# Changing an antibody against a Rouxiella DUF2767 family protein

The target is a DUF2767 family protein from Rouxiella.

Target sequence: MKNSKKEILHSDACRLIGEAALSFAMKGIEADKKSIANFFGKELSEDLSTDSYRKELLTYTIGLLQEPDEKF

Starting antibody Fv, numbered sequentially along each chain: VH: DVQLQESGPSLVKPSQTLSLTCSVTGDSITFDQWSWIRKFPGNRLEYMGFVGFRGNTAYNPSLKSRISITRDTSKNQYYLDLNSVTTEDTATYYCANLINPYWGQGTLVTVSA VL: DIVLTQSPATLSVTPGNSVSLSCRASQSAGFFLHWYQQKSHESPRLLIKYVSNLQSGIPSRFSGSGSGTDFTLSINSVETEDFGMYFCQQQYDKPYTFGGGTKLEIK

Structure prediction before any mutation:
């Protein structure tokens, strides 16, 4: 079911963002939406995984990070 | 298996509102970013804006006062409204999801008196 | 806005030769630089995503490279079906933008 898959993607994306933010913090690197998205973009550019789910997850996660800021 | 199809008028008079519909099959528009892009005569592409997750929008500032992108998740459609058109708005209009990506076939809209 | 400047505007090449198409950004596009091909009367076709990720179904003679503000699309041993328009596109900062395009034509 598509909605169930999107729920799993969303949950995994939130976890992935949290893990990246923690990694940045432990390294003393400022974490914001652009830097985290660029970190995931780098993995996609290097084509380090043949796992189709991970590619789909990274793509979905980047989309969340690029959502418009709250409008007021 | 995901398909996007533009529909709407092919001719619009100056000062009117250009209104287009993108019908999406094979995926829900509730998720991801759903964009409008146009190609001018002379092959210049312009990213117009998108409606994203939760229905929020981001527009090209060059169009901000004239553009509106909305969606209807129950019909799985999203829409472009471009107000106060001039002949300079003549272009082929595409709906697209640029994340995958998926592109519609494009629809030519001519603005002339 | 991130302005993408593509050069050359037109590139004439004999099939079998290799070419490189340039895309320069006015400020960093990170890894969010993508390459499209568009032939007459067709929708854009994604070739390369995230600078260097070759998309499924795209011939291996296409490759992408670069970082930050300077990006290159390379076509090794151009074939007749490769002629058409090529656009770079950034999705790093809003508004997303396209380059002005490079027309690849037969010499």
């Amino acid at each position: 079911m598509k909605n169930s898959k999107k729920e799993i993607l969303h949950s995994d994306a939130c976890r992935l963002i949290g893990e990246a933010a923690l990694s940045f913090a432990m390294k003393g690197i400022e974490a914001d939406k652009k830097s985290i998205a660029n970190f995931f973009g780098k993995e996609l550019s290097e084509d380090l995984s043949t796992d189709s789910y991970r590619k789909e997850l990274l793509t979905y996660t980047i989309g969340l990070l690029q959502e418009p800021d709250e409008k007021f | 298996d995901v398909q996007l199809q533009e529909s709407g008028p092919s001719l619009v008079k100056p000062s009117q509102t250009l209104s287009l519909t993108c019908s999406v099959t094979g995926d829900s528009i509730t998720f991801d970013q759903w964009s409008w892009i146009r190609k001018f005569p002379g092959n210049r592409l312009e990213y117009m804006g998108f409606v994203g997750f939760r229905g929020n929008t981001a527009y090209n500032p060059s169009l901000k006062s004239r553009i509106s992108i909305t969606r209807d998740t129950s019909k799985n459609q999203y829409y472009l409204d471009l107000n106060s058109v001039t002949t300079e708005d003549t272009a082929t209009y595409y709906c697209a999801n640029l994340i995958n990506p998926y592109w519609g076939q494009g629809t030519l809209v001519t603005v002339s008196a | 806005d991130i302005v993408l400047t593509q050069s050359p505007a037109t590139l004439s090449v004999t099939p079998g030769n290799s070419v490189s198409l340039s895309c320069r950004a006015s400020q960093s596009a990170g890894f969010f630089l993508h390459w499209y091909q568009q032939k007459s009367h067709e929708s854009p076709r994604l070739l390369i995503k995230y600078v260097s990720n070759l998309q499924s179904g795209i011939p291996s003679r296409f490759s992408g490279s670069g970082s930050g503000t300077d990006f290159t699309l390379s076509i090794n041993s151009v074939e007749t079906e490769d002629f058409g328009m090529y656009f770079c596109q950034q999705q790093y900062d809003k508004p997303y933008t396209f380059g002005g395009g490079t027309k690849l034509e037969i010499k």

All structures and binding effects described here are computed predictions, and none is a measurement.

## Light-chain Tyr92Phe

Q: Light-chain Tyr92, in CDR-L3, rests against target Asn38. Does the Tyr92Phe mutant retain less predicted affinity than its parent, the starting design?

A: No, it holds more and becomes the parent. Phe92 touches target Lys34 as well as Asn38, though heavy-chain Phe53 loses contact with target His10. Without its hydroxyl, the ring may sit more comfortably against the hydrocarbon part of the lysine.

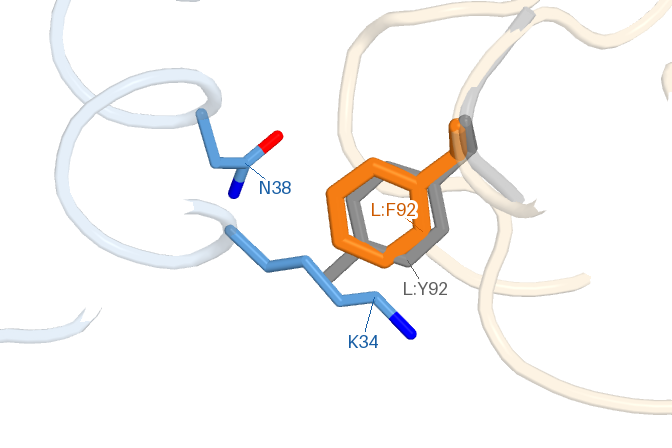
Light-chain Tyr92Phe beside target Lys34 and Asn38, with the old side chain gray, the new one orange and target residues blue. Each close-up shows one of several predicted models, with close polar atoms joined by dashes; some don't hold up in repeat predictions, and the text doesn't count them.

## Light-chain Ser52Arg

Q: Light-chain Ser52, in CDR-L2, hydrogen-bonds to the backbone of target Ser45. Would Ser52Arg hurt binding?

A: No, the prediction shows no real effect, and the parent stays. Arg52 hydrogen-bonds to Ser45 and lies against it, apparently trading one polar contact for another of similar worth.

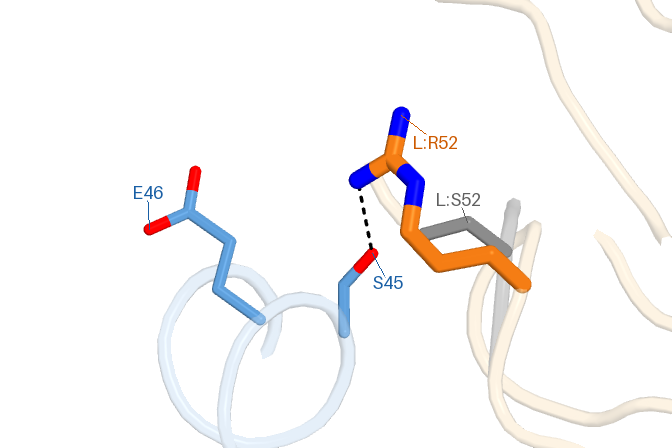
Light-chain Ser52Arg with target Ser45 and Glu46.

## Light-chain Lys94Tyr

Q: Light-chain Lys94, in CDR-L3, donates a hydrogen bond to the backbone of target Gln66. Does Lys94Tyr improve binding?

A: No, it is a large predicted regression and is dropped. Tyr94 leans on target Pro68 and loses the hydrogen bond, while nearby heavy-chain contacts shift toward target Glu67. A flexible lysine can probably reach the backbone carbonyl in a way that a rigid ring cannot.

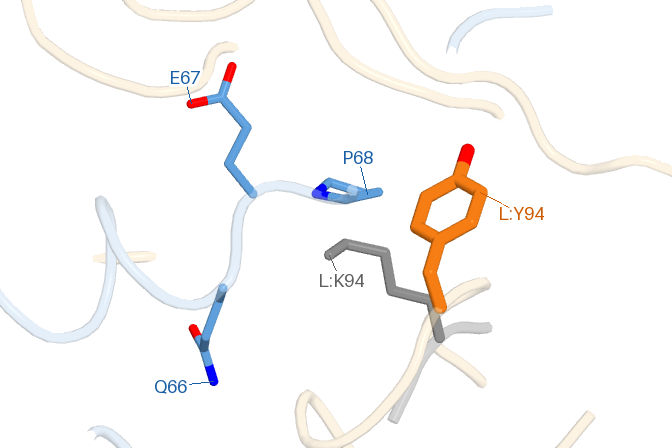
Light-chain Lys94Tyr with target Gln66, Glu67 and Pro68.

## Light-chain Phe31Leu

Q: Light-chain Phe31, in CDR-L1, lies across target Gly41, Lys42 and Ser45, and makes a backbone hydrogen bond with target Asn38. How does the Phe31Leu mutant stack up against the parent?

A: Far behind in predicted binding, so it is discarded. The complex cannot be modelled with confidence, leaving no new contacts to read. Glycine leaves a flat patch on a helix, which a broad ring may cover much better than a branched leucine.

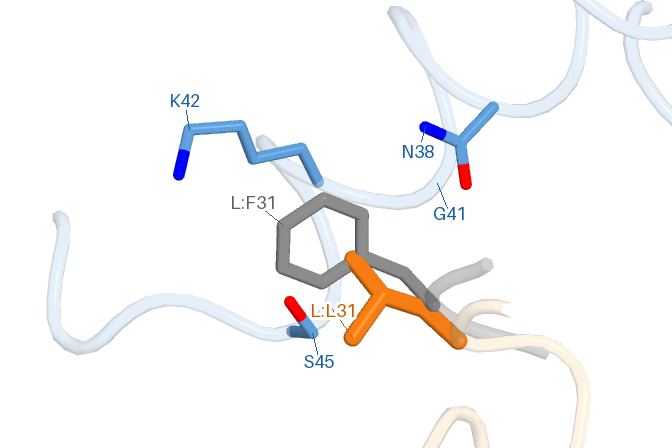
Light-chain Phe31Leu with target Asn38, Gly41, Lys42 and Ser45.

## Heavy-chain Asn56Gly

Q: Heavy-chain Asn56, in CDR-H2, sits against target Pro68. Is the Asn56Gly mutant a stronger binder than the parent, or a weaker one?

A: It is predicted to be stronger and is the new parent. Gly56 only grazes Pro68, while heavy-chain Gln33 gains a hydrogen bond to target Glu67. Removing the side chain may relieve crowding or let the loop settle more easily.

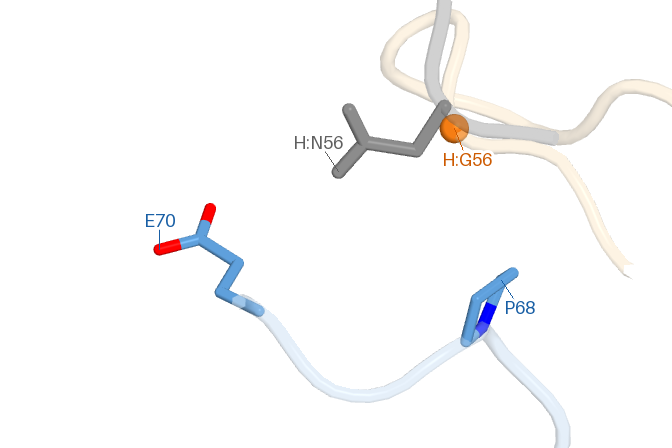
Heavy-chain Asn56Gly with target Pro68 and Glu70.

## Heavy-chain Phe53Ala and light-chain Phe31Arg

Q: Heavy-chain Phe53, in CDR-H2, contacts target Tyr60, Gly63, Leu64 and Glu67, with a backbone hydrogen bond to the last. Light-chain Phe31 covers the patch around target Gly41. With heavy-chain Phe53Ala and light-chain Phe31Arg, does the mutant retain less affinity?

A: Yes, far less is predicted, and the parent stays. No reliable bound arrangement emerges. Losing the light-chain ring could be enough, as the leucine mutant suggests, but the two changes cannot be separated here.

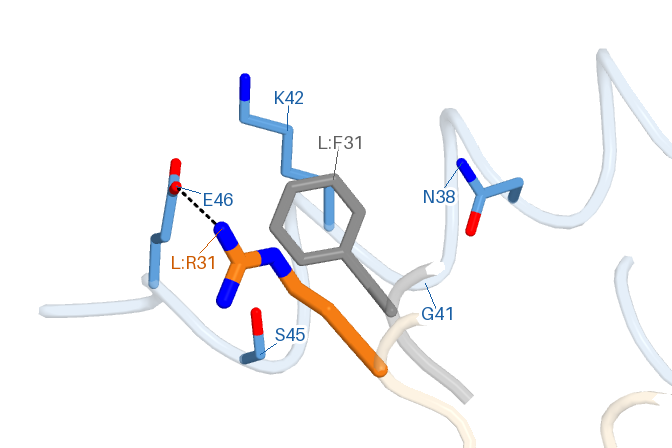
Light-chain Phe31Arg with target Asn38, Gly41, Lys42, Ser45 and Glu46.

## Heavy-chain Phe31Tyr

Q: The heavy chain has its own Phe31, in CDR-H1, which touches target Lys6. Would heavy-chain Phe31Tyr hurt binding?

A: No, likely no real effect is expected, and the change is not kept. Tyr31 still touches Lys6, and the added hydroxyl seems to find no useful partner.

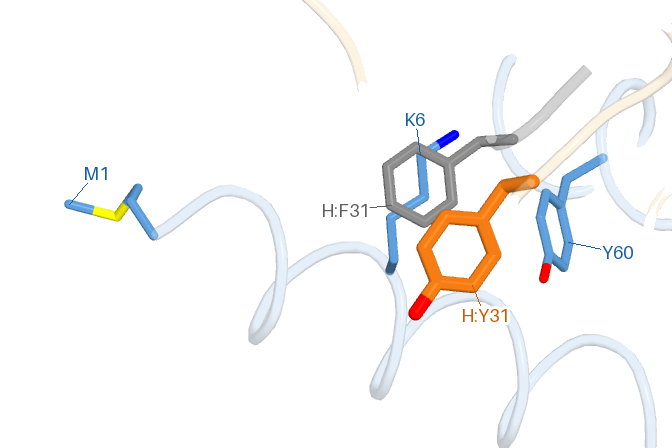
Heavy-chain Phe31Tyr with target Met1, Lys6 and Tyr60.

## Heavy-chain Phe53Ile

Q: Heavy-chain Phe53 rests on target Tyr60, Gly63, Leu64 and Glu67. Does Phe53Ile improve binding?

A: No, predicted binding is neither better nor worse, so the parent stands. Ile53 keeps these contacts except Gly63, and the backbone bond to Glu67 survives. Heavy-chain Arg54 gains a backbone bond to Glu67, while heavy-chain Gln33 loses its bonds to Gly63 and Glu67. This largely nonpolar patch appears not to need an aromatic partner.

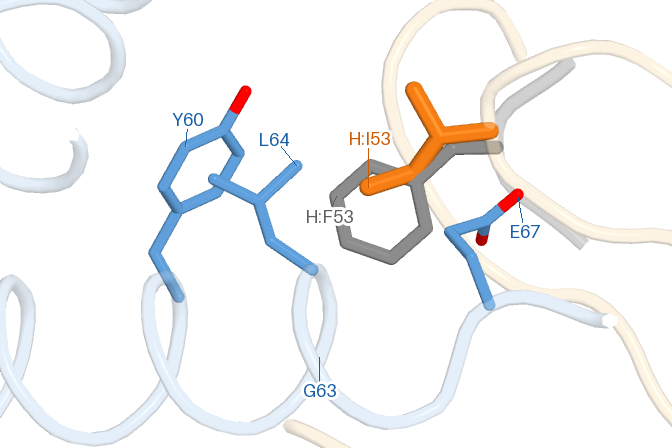
Heavy-chain Phe53Ile with target Tyr60, Gly63, Leu64 and Glu67.

## Light-chain Asn53Gln

Q: Light-chain Asn53, in CDR-L2, hydrogen-bonds to the backbone of target Leu44. How does the Asn53Gln mutant compare with the parent?

A: It is modelled as roughly level and is set aside. Gln53 keeps the bond and also touches target Asp47. Either amide seems able to do the job, despite the difference in length.

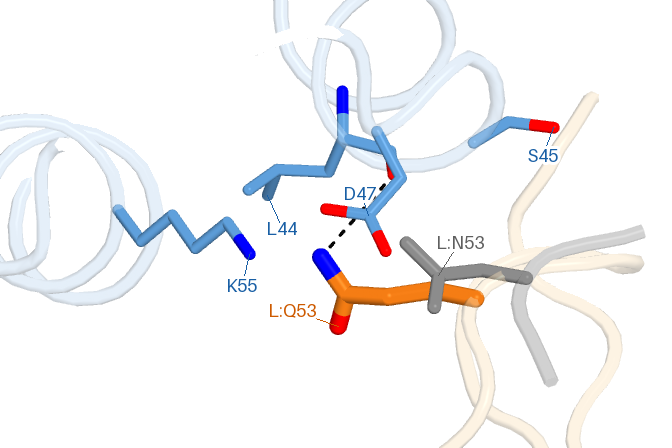
Light-chain Asn53Gln with target Leu44, Ser45, Asp47 and Lys55.

## Heavy-chain Phe31Gln

Q: Heavy-chain Phe31 leans on target Lys6. Does Phe31Gln make a stronger binder or a weaker one?

A: Neither; it is predicted to bind equivalently, and the parent is retained. Gln31 touches Lys6 too. Since phenylalanine, tyrosine and glutamine all serve, this contact probably depends little on side-chain chemistry.

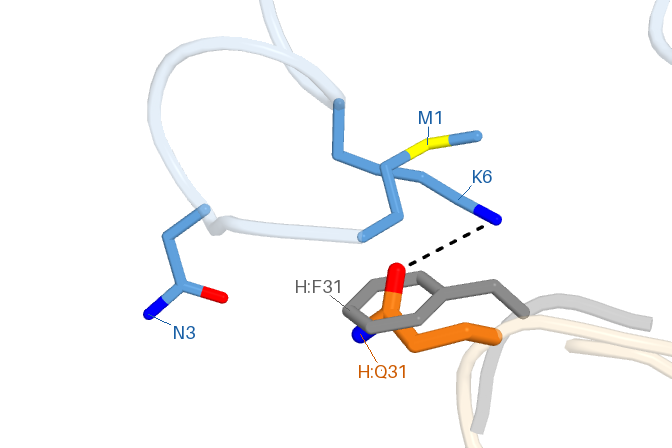
Heavy-chain Phe31Gln with target Met1, Asn3 and Lys6.

## Light-chain Gly30Asn and Ser52His

Q: Light-chain Gly30, in CDR-L1, just brushes target Asn38, and light-chain Ser52 bonds to the backbone of target Ser45. Does the mutant with Gly30Asn and Ser52His retain less affinity?

A: Yes, it is predicted to retain less and is dropped. Asn30 still only brushes Asn38, and His52 bonds to both the backbone and side chain of Ser45. However, light-chain Phe31 loses its backbone bond to Asn38 and its contact with target Gly41. Replacing the neighboring glycine may distort that loop, though neither change was tried alone.

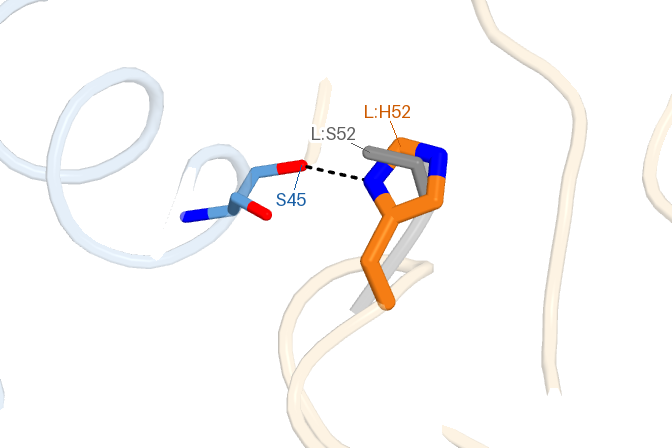
Light-chain Ser52His with target Ser45.

## Light-chain Tyr96Thr

Q: Light-chain Tyr96, in CDR-L3, hydrogen-bonds to target Gln66. Would Tyr96Thr hurt binding?

A: Yes, it is predicted to hurt, so Tyr96 stays. Thr96 makes no lasting contact with the target. Threonine also has a hydroxyl, but is presumably too short to bring it to Gln66.

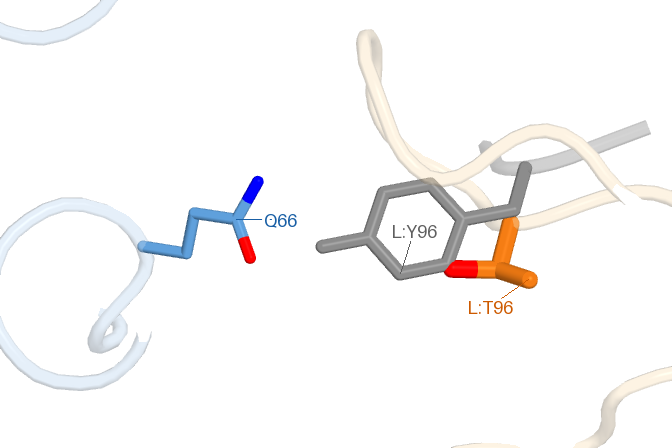
Light-chain Tyr96Thr with target Gln66.

## Heavy-chain Phe53Leu and light-chain Phe32Leu

Q: Heavy-chain Phe53 spans target Tyr60, Gly63, Leu64 and Glu67. Light-chain Phe32, in CDR-L1, contacts target Ala37, Asn38, Gly41 and Ile62. Do heavy-chain Phe53Leu and light-chain Phe32Leu together improve binding?

A: No, computed binding is about the same, and neither is kept. Leu53 retains Leu64 and Glu67, backbone bond included, while Leu32 touches only Ile62. The remaining hydrophobic contacts may suffice, but the contacts do not explain why the losses cost so little.

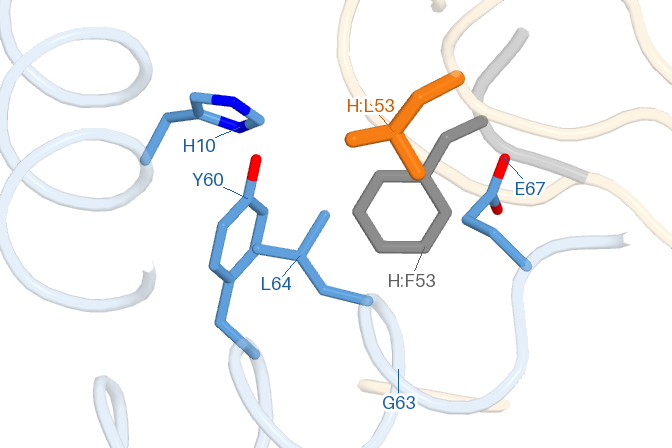
Heavy-chain Phe53Leu with target His10, Tyr60, Gly63, Leu64 and Glu67.

## Light-chain Tyr50Ala and Gln91Asn

Q: Light-chain Tyr50, in CDR-L2, lies against target Gly41, Leu44, Ser45 and Ile62. Light-chain Gln91, in CDR-L3, makes a backbone hydrogen bond with target Gln66. How does the mutant with Tyr50Ala and Gln91Asn stack up?

A: Behind the parent in predicted binding, so it is not carried forward. Ala50 keeps Leu44 and Ser45 but no longer reaches Gly41 or Ile62. Asn91 keeps the backbone bond and adds another hydrogen bond to Gln66. The gap left by the ring is a plausible cause, although the pairing leaves that unproven.

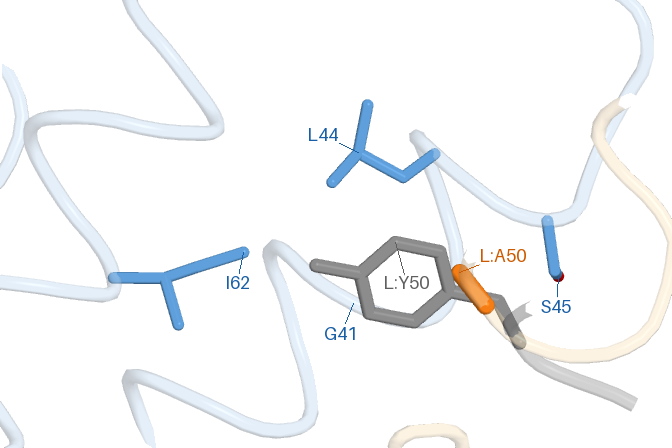
Light-chain Tyr50Ala with target Gly41, Leu44, Ser45 and Ile62.

## Heavy-chain Asp27Glu

Q: Heavy-chain Asp27, in CDR-H1, has no consistent contact with the target. Is the Asp27Glu mutant a stronger binder or a weaker one?

A: Neither, according to the prediction, and the parent stands. Glu27 also finds no stable partner, so lengthening the acid apparently adds nothing.

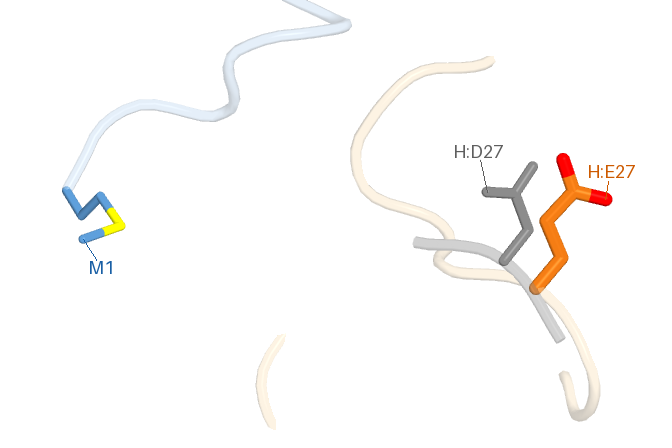
Heavy-chain Asp27Glu with target Met1.

## Heavy-chain Phe53Ile and Ile99Leu

Q: Heavy-chain Phe53 contacts target Tyr60, Gly63, Leu64 and Glu67, while heavy-chain Ile99, in CDR-H3, rests on target Thr59. Does the mutant with Phe53Ile and Ile99Leu retain less affinity?

A: No, it is predicted to hold more, and both changes are kept. Ile53 sits on Tyr60, Gly63 and Leu64 and keeps the backbone bond to Glu67. Leu99 lightly touches target Thr59, Ile62, Gly63 and Gln66. Heavy-chain Gln33 trades its bonds to Gly63 and Glu67 for one to Gln66, and heavy-chain Arg54 engages Glu67.

Phe53Ile alone was neutral in the same parent, so Ile99Leu appears to make the difference, at least alongside Ile53. Leucine branches farther from the backbone and may fit this helix face better.

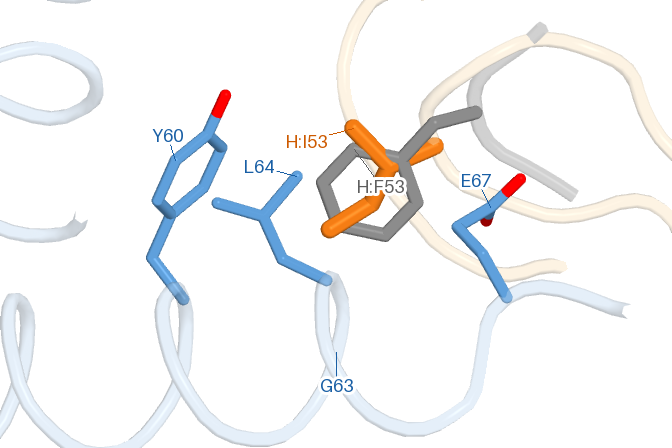
Heavy-chain Phe53Ile with target Tyr60, Gly63, Leu64 and Glu67.

## The resulting design and what the target wants

The best design carries light-chain Tyr92Phe and heavy-chain Phe53Ile, Asn56Gly and Ile99Leu. It is predicted to bind far better than the start, with a confidently modelled interface.

Final sequence: VH: DVQLQESGPSLVKPSQTLSLTCSVTGDSITFDQWSWIRKFPGNRLEYMGFVGIRGGTAYNPSLKSRISITRDTSKNQYYLDLNSVTTEDTATYYCANLLNPYWGQGTLVTVSA VL: DIVLTQSPATLSVTPGNSVSLSCRASQSAGFFLHWYQQKSHESPRLLIKYVSNLQSGIPSRFSGSGSGTDFTLSINSVETEDFGMYFCQQQFDKPYTFGGGTKLEIK

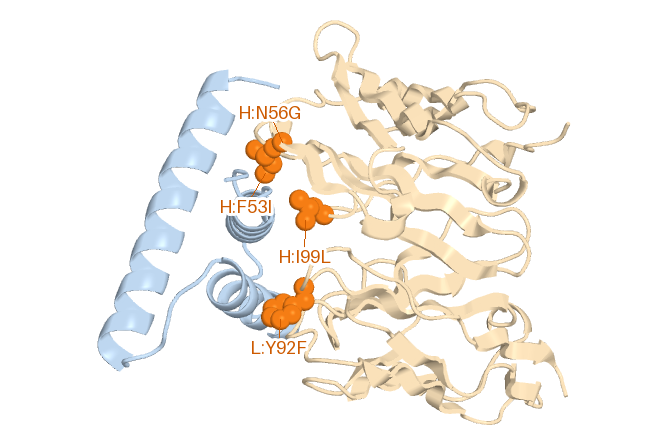
The whole final complex, with the target pale blue, the binder pale orange and side chains that differ from the start as orange spheres.

On the target helix from Lys34 to Ser45, the predictions favor aromatic cover: light-chain Phe31 above all, Phe92 against target Lys34 and Asn38, and probably light-chain Tyr50. Around target Gln66, they favor hydrogen-bonding side chains with enough reach, namely light-chain Lys94 and Tyr96.

In the heavy chain, they favor a sizeable hydrophobic residue at 53 against target Leu64, leucine at 99 when paired with Ile53, and glycine at 56 beside target Pro68. Heavy-chain positions 27 and 31 and light-chain positions 52 and 53 tolerate the single changes tried, without predicted gain.

The changes to avoid are removing the ring at light-chain 31, putting tyrosine at light-chain 94 and shortening light-chain 96. Replacing light-chain Gly30 or Tyr50 also calls for caution, though that evidence comes only from double mutants.